Mutating a minibinder against a DNA polymerase V subunit

The target is the autoproteolytic subunit of translesion error-prone DNA polymerase V from Bacteroidales.

Target sequence: MAVEGIHAGFPSPAQNYMEPCIDLNRELVRHPAATFYGRVVGDSMTDAGVEEGDILVIDRSIEAADGDMCVCFVDGEFTLKYLSFKDPGHLNLVPANDAYPVIEITDASSFSVWGVVTYVIKKVRRK

Starting binder: MELSAYNLESDDDDEVTIYILEDEDGYPIYEARRYKDGEETVREITILEFILLLMEFEPDAAENEDGNILFKLIR

Here is the predicted structure of the unmutated complex.
Amino acid sequence: MAVEGIHAGFPSPAQNYMEPCIDLNRELVRHPAATFYGRVVGDSMTDAGVEEGDILVIDRSIEAADGDMCVCFVDGEFTLKYLSFKDPGHLNLVPANDAYPVIEITDASSFSVWGVVTYVIKKVRRK
Amino acid sequence: MELSAYNLESDDDDEVTIYILEDEDGYPIYEARRYKDGEETVREITILEFILLLMEFEPDAAENEDGNILFKLIR
């Protein structure tokens, strides 16, 4: 039992081999004042590997670009989708699940990008 | 220095609040503060422990003026 817990970094026997420790806090939190967390509810992004119960790491300082996975605020509700700007003047929210429709954002929509998803944390072992 | 606070509750009168503080380099430090029987205990936790707590508990969307929030996502 030479392995220390994750919360002290990852000092391991590999330090005798001069390898750097992984610091998850620095890897996941690039803009601390703009970093937020969300829990996934629903299944509209399962083909992207995002499932209910996963934790999203969200950065509100990033300007969303075509193809980004974003937490969006649409007509009073948060939703998780890909953004698509492929056609000028057309903004679409694209699910990663064929069972869900693409949502076109129109002038009638109340819409904003709340933040860009940078990481998805998944607990693989259910027990 | 304090960035945000999250309140996490259990069924047994145990209330845990997570405070997100800032170190000298601007990176977050997570402290779990528990109030039980009129006593406060404070323990620094890692980001992984924090994330695991977010997965285990069902907090209300804990919100602060500048802080991190938990929310439900809709299909």

All structures and outcomes here are computed predictions about the interface, not measurements.

Q: Would the binder mutant Ser4 to Asn be predicted to bind better or worse than the starting design?

A: Better, and it becomes the parent, the design that further mutations build on. Ser4, in the first strand, has no stable target contact. Asn just grazes target Thr35 and Phe36, so its extra reach may help.

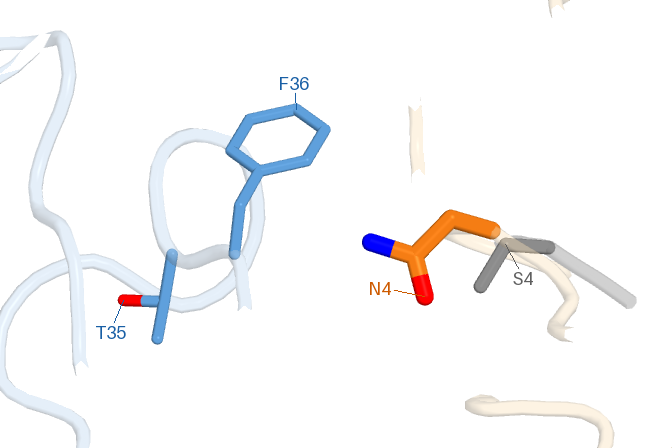
Ser4 to Asn, with the old side chain gray, the new one orange, and target Thr35 and Phe36 blue. Throughout, dashed lines are the polar contacts of just the one model drawn; the text follows the consensus of the predictions, so the two can differ.

Q: Would you expect Tyr6 to Leu to loosen the binder's hold?

A: Yes, the predicted hold loosens, and the parent stays. Tyr6, also in the first strand, lies against target Tyr37 and hydrogen-bonds to its backbone. The mutant cannot be placed reliably, plausibly because Leu has neither ring nor hydroxyl.

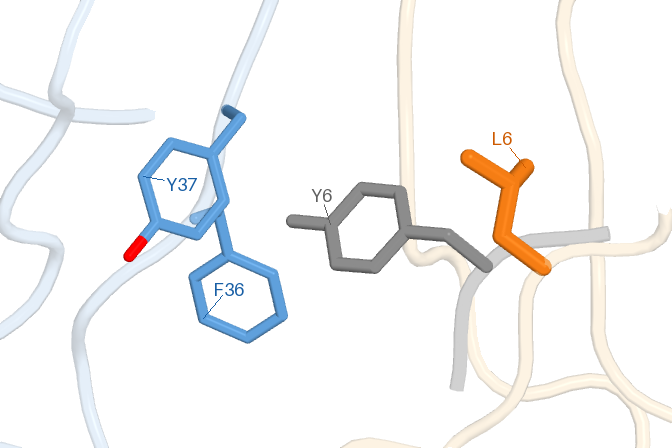
Tyr6 to Leu, beside target Phe36 and Tyr37.

Q: Does Pro28 to Asn give the binder stronger predicted binding than the parent's?

A: No, predicted binding weakens, so Pro stays. In the third strand, it touches target Asn25, Val29 and Pro32, and its backbone hydrogen-bonds to that Asn25. The mutant's placement is uncertain, but a polar amide may suit this largely nonpolar spot poorly.

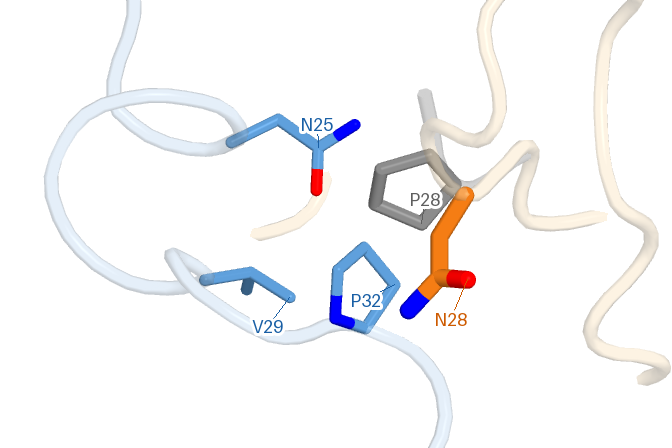
Pro28 to Asn, with target Asn25, Val29 and Pro32.

Q: Would a binder with Met55 to Phe, Leu70 to Ile and Phe71 to Pro be predicted to bind better or worse?

A: Better, and all three carry forward. In the helix, Phe55 keeps methionine's contacts with target Ile55, Ile121, Lys122 and Lys123. In the binder's tail, Ile70 keeps target Phe36 and adds Trp114, while position 71 leaves target Tyr37, Gly38 and Arg39 for Phe78 and Trp114.

Binder Ile74 now meets target Gly38, though binder Tyr30 loses its hydrogen bond to target Tyr37 and binder Ile51 leaves target Ile55. Settling the tail against aromatic rings may help, but no single mutation can take the credit.

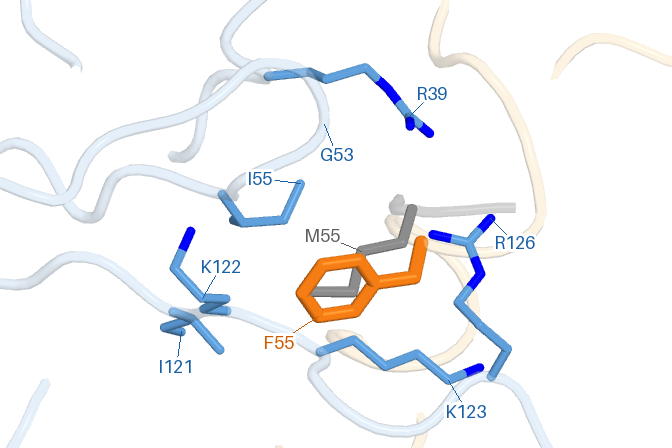
Met55 to Phe, with target residues including Ile55, Ile121, Lys122 and Lys123.

Q: Would you expect Leu54 to Lys to loosen the binder's hold?

A: Yes, the predicted hold loosens greatly, and Leu stays. This helix residue rests on target Tyr37 and Ile55, with a backbone hydrogen bond to target Arg39. No dependable complex emerges with Lys, probably because burying a charge there is costly.

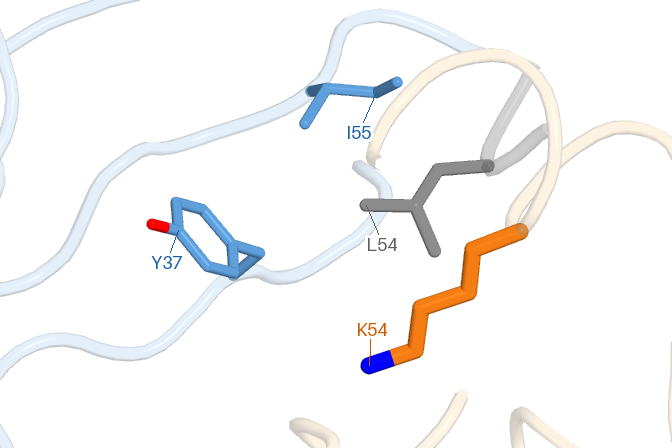
Leu54 to Lys, beside target Tyr37 and Ile55.

Q: Do the binder mutations Leu54 to Phe, Phe55 to Asp and Phe57 to Asp strengthen predicted binding?

A: No, it weakens sharply, and the parent stands. Binder Leu54 and Phe55 cover the patch around target Ile55, and the backbone of loop residue Phe57 bonds to target Arg39. The mutant has no trustworthy placement. Crowding at 54 or the new charges could be responsible.

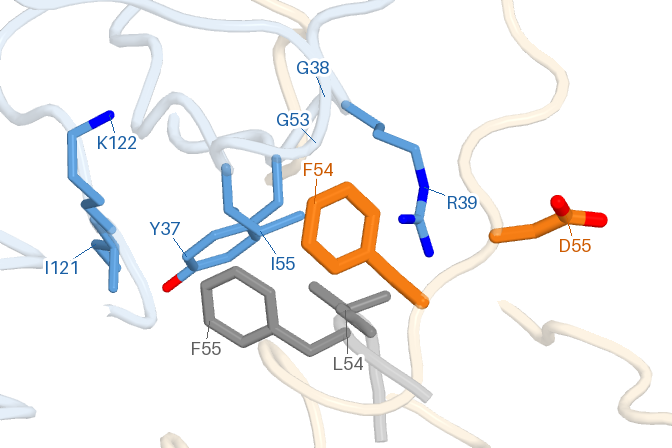
Phe55 to Asp and Leu54 to Phe, overlaid on the parent's pose near target Tyr37, Arg39, Ile55 and Ile121.

Q: Would a binder with Pro28 to Asn, Phe55 to Met and Ile70 to Leu be predicted to bind better or worse?

A: Far worse, so none is kept. The parent's residues touch patches around target Pro32, Ile121 and Trp114 respectively, and the mutant's position is unresolved. Asn28 has already hurt alone, and the two reversions may add to the damage.

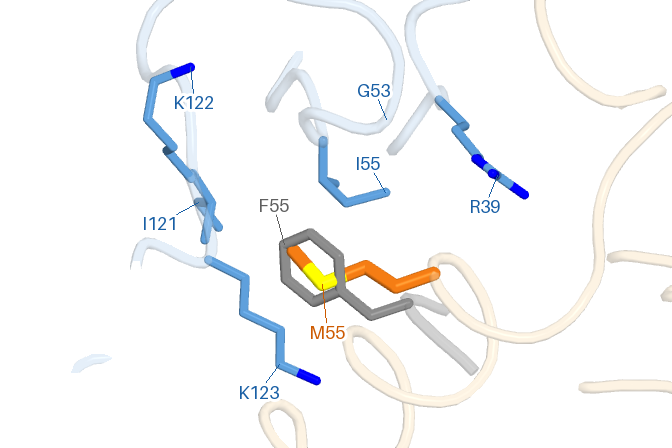
Phe55 to Met, with target residues including Ile55, Ile121, Lys122 and Lys123.

Q: Would you expect Lys72 to Ser to loosen the binder's hold?

A: No, the predicted hold tightens, giving a new parent. In the tail, Lys72 only brushes target Arg39, whereas Ser pairs with it backbone to backbone. A small, neutral residue may let the chains approach. Binder Ile20 also gains target Tyr37, and binder Pro59 and the Phe55 backbone engage target Arg39, though binder Pro28 loses its bond to target Asn25.

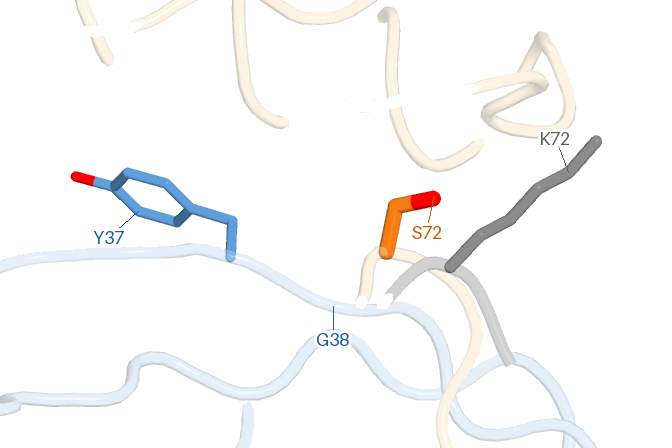
Lys72 to Ser, near target Tyr37 and Gly38.

Q: Does Leu52 to Asp in the binder's helix bring stronger predicted binding?

A: No, it weakens, and Leu stays. Leu52 has no lasting target contact, while Asp forms a salt bridge with target Lys123. Binder Pro28 regains its bond and binder Leu48 meets target Leu24. However, binder Tyr27 loses hydrogen bonds to target Asp23 and Asn25, along with its packing against the latter, which may outweigh the gains.

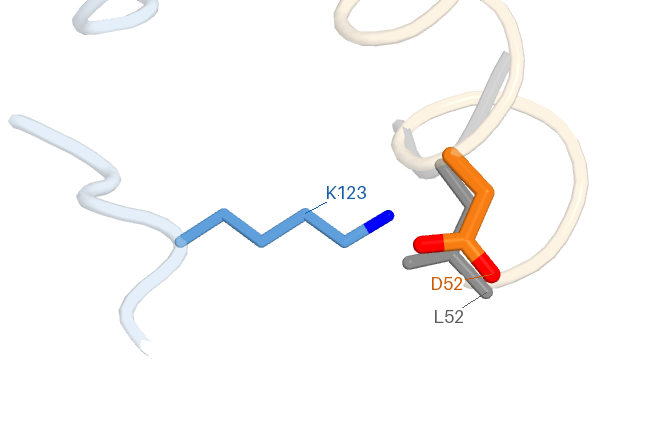
Leu52 to Asp, beside target Lys123.

Q: Would a binder with Pro59 to Ile and Asn64 to Asp be predicted to bind better or worse?

A: Far better, and both join the parent. In the fifth strand, Pro59 leans on target Arg39, which Ile scarcely reaches. Loop position 64 has no steady partner either way. Binder Asn4 bonds to the backbone of target Thr35 and binder Pro28 to target Asn25, while the bonds from binder Tyr27 to target Asn25 and binder Phe55 to target Arg39 go. These exchanges hardly explain the gain, though Ile may stabilize the strand.

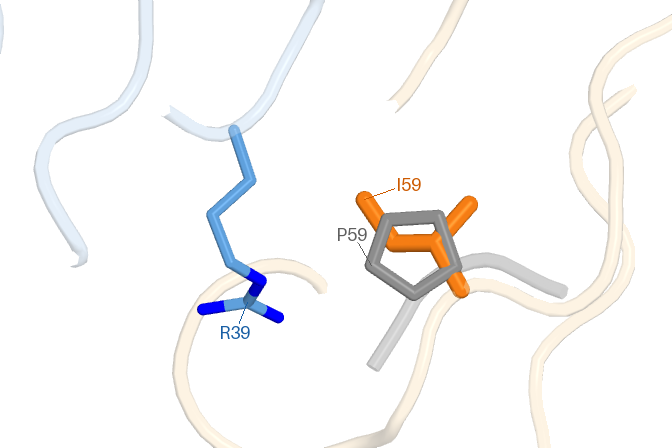
Pro59 to Ile, beside target Arg39.

Q: Would you expect Tyr27 to Glu, Ile51 to Met and Pro71 to Phe to loosen the binder's hold?

A: Yes, the predicted hold loosens greatly, and the parent stays. Binder Tyr27, in the third strand, bonds to target Asp23 and lies along Asn25 and Arg26. Binder Ile51 meets target Ile121, and binder Pro71 meets target Phe78 and Trp114. The mutant finds no convincing fit. Glu might repel target Asp23, but the three effects cannot be separated.

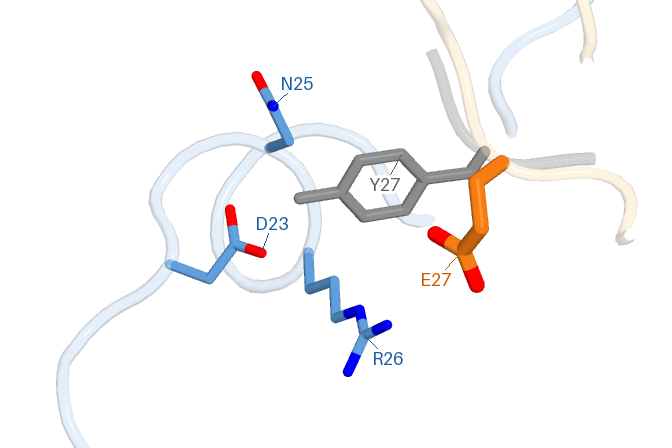
Tyr27 to Glu, with target Asp23, Asn25 and Arg26.

Q: Does Glu56 to Asp in the binder's helix bring stronger predicted binding?

A: No, it about matches the parent, which is retained. Glu56 has no regular partner, while Asp makes a salt bridge to target Lys123. Binder Ile59 gains packing with target Arg39 as binder Leu73 loses it, and binder Asn4 loses its bond to target Thr35. Again, a bridge to this lysine brings no net benefit.

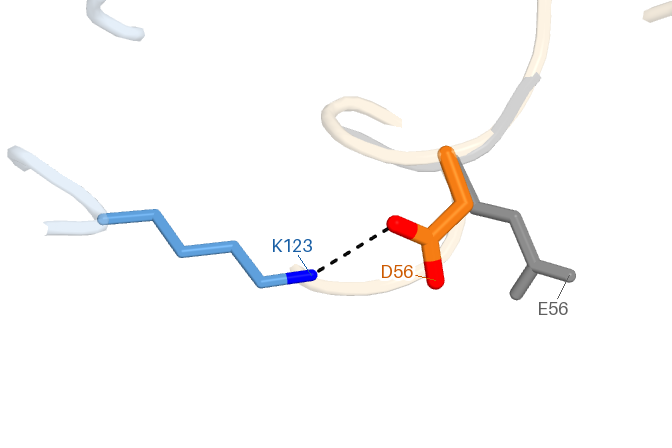
Glu56 to Asp, beside target Lys123.

Q: Would a binder with Leu3 to Met, Tyr6 to Glu and Tyr27 to Asn be predicted to bind better or worse?

A: Far worse, and it is dropped. Binder Leu3, in the first strand, touches target Pro32 and Ala33, while the tyrosines pack and hydrogen-bond at target Tyr37 and Asp23. The mutant's arrangement is unreliable. Losing binder Tyr6 is a likely contributor, since replacing it alone also hurts.

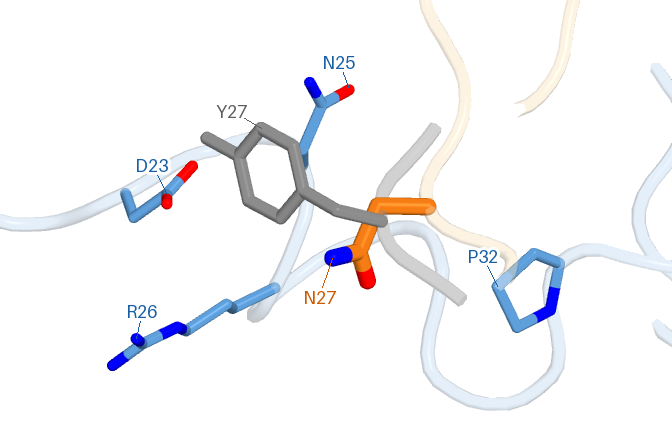
Tyr27 to Asn, with target Asp23, Asn25, Arg26 and Pro32.

Q: Would you expect Ser72 to Glu to loosen the binder's hold?

A: Yes, the predicted hold is much looser, so Ser stays. The backbone pairing with target Arg39 survives, and binder Asn4 loses its bond to target Thr35, which explains little of so large a drop. Since Lys also trails Ser, this spot may disfavor long, charged side chains.

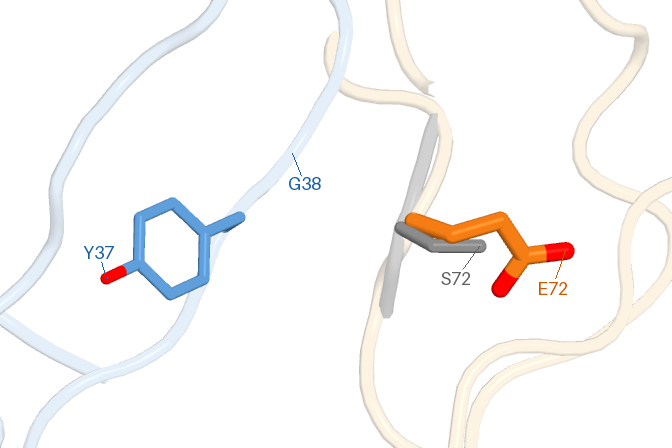
Ser72 to Glu, near target Tyr37 and Gly38.

Q: Does Ile59 to Thr give the binder stronger predicted binding?

A: No, it weakens greatly, and Ile remains. The light touch on target Arg39 disappears, as do the bonds from binder Asn4 and Pro28 to target Thr35 and Asn25. Both Ile and Thr suit strands, so nonpolar bulk may matter here, perhaps by supporting the binder's fold.

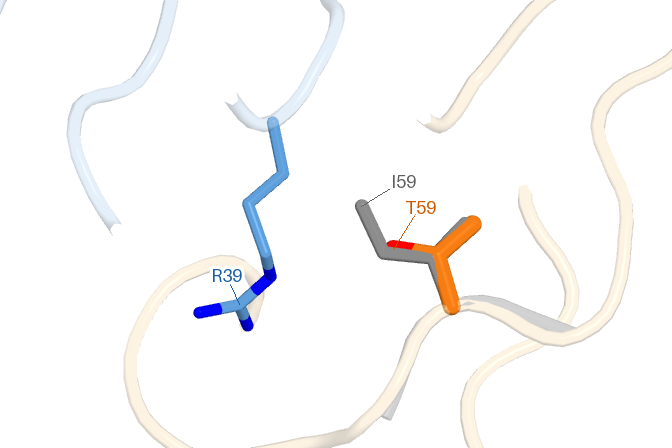
Ile59 to Thr, beside target Arg39.

Q: Would a binder with Leu3 to Phe and Ile47 to Leu be predicted to bind better or worse?

A: Far worse, so neither is kept. Phe3 gives up leucine's contacts with target Pro32 and Ala33. Helix position 47 keeps target Leu24 and Asn25 but trades Leu28 for Tyr37. Binder Ile51 and Ile59 gain target Tyr37 and Arg39 respectively, but binder Tyr27 loses its bond to target Asp23 and packing with Asn25, and binder Leu73 leaves target Arg39. Both mutations are nonpolar swaps, so shape seems to matter.

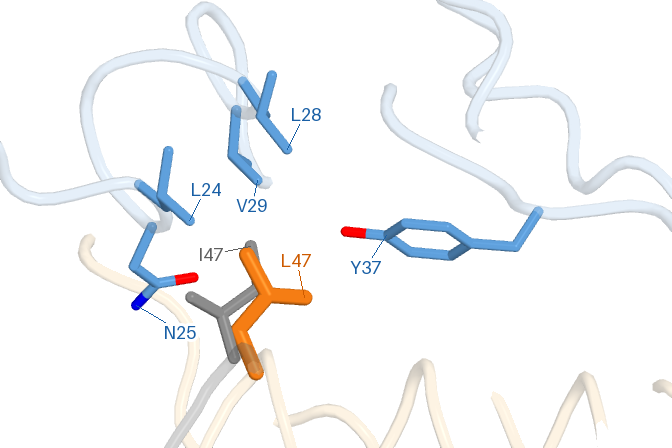
Ile47 to Leu, with target Leu24, Asn25, Leu28, Val29 and Tyr37.

Q: Would you expect Ser10 to Lys, Pro28 to Ala and Leu73 to Lys to loosen the binder's hold?

A: No, the predicted hold tightens, and all three are adopted. Position 10, in the first strand, has no steady contact before or after. Ala28 keeps the backbone bond to target Asn25 but packs only against target Pro32. In the tail, Lys73 keeps target Val41 and leaves Arg39. Binder Asn4 and Tyr27 lose their bonds to target Thr35 and Asp23, and the tyrosine comes off target Asn25. These thinner contacts do not explain the improvement.

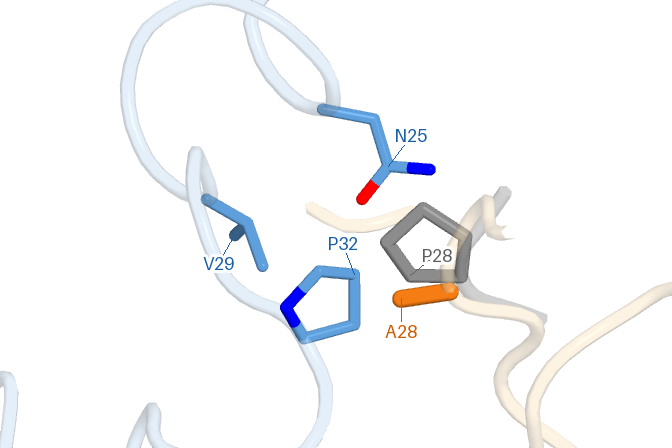
Pro28 to Ala, with target Asn25, Val29 and Pro32.

Q: Do the binder mutations Glu22 to Met, Tyr27 to Gln and Leu54 to Asp strengthen predicted binding?

A: No, it falls steeply, and the parent stands. Binder Glu22, in the second strand, skims target Pro32, binder Tyr27 rests on target Arg26, and binder Leu54 covers target Tyr37 and Ile55. The mutant cannot be positioned with confidence. Charge at 54 is a plausible cause, given the Lys result, but is not isolated here.

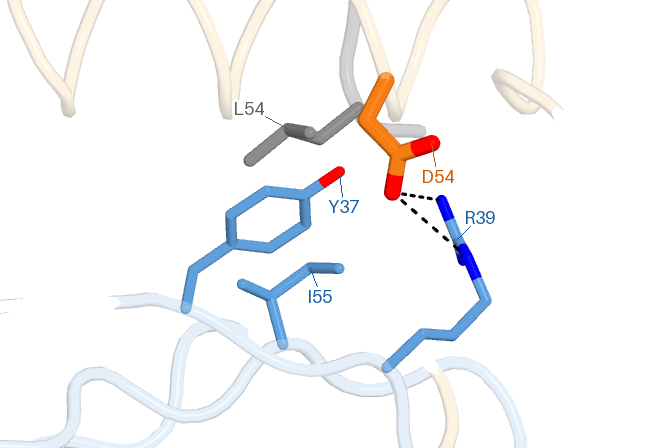
Leu54 to Asp, with target Tyr37, Arg39 and Ile55.

The best design is the parent formed by adding Lys10, Ala28 and Lys73. Its interface is confidently modelled, and it is predicted to bind far better than the start.

Final sequence: MELNAYNLEKDDDDEVTIYILEDEDGYAIYEARRYKDGEETVREITILEFILLLFEFEIDAAEDEDGNIIPSKIR

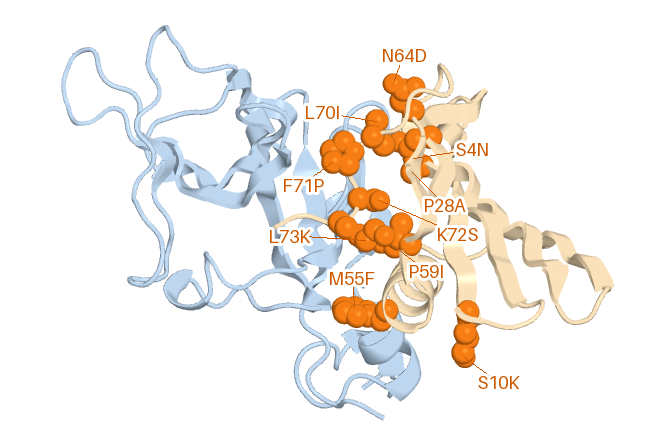
The final complex, with the target pale blue, the binder pale orange, and side chains that differ from the start as orange spheres.

Against this target, the predictions favor a nonpolar helix face, with binder Ile47, Phe50, Ile51, Leu54 and Phe55 covering target Leu24, Leu28, Tyr37, Ile55 and Ile121. On the binder's strands, they favor the ring and hydroxyl of Tyr6, Asn at 4, nonpolar Ile at 59, and compact Ala or Pro at 28. Binder Leu3 and Tyr27 look worth keeping, though neither is tested alone. In the tail, binder Ile70 and Pro71 meet the aromatic patch around target Trp114, while small Ser72, Ile74 and Arg75 pair with the target's backbone at Arg39, Val41 and Leu80.

The predictions disfavor charge at binder position 54, long charged residues at 72, Asn at 28 and Thr at 59. They give no net reward for the salt bridges to target Lys123, and instead favor well-fitted nonpolar packing backed by backbone hydrogen bonds.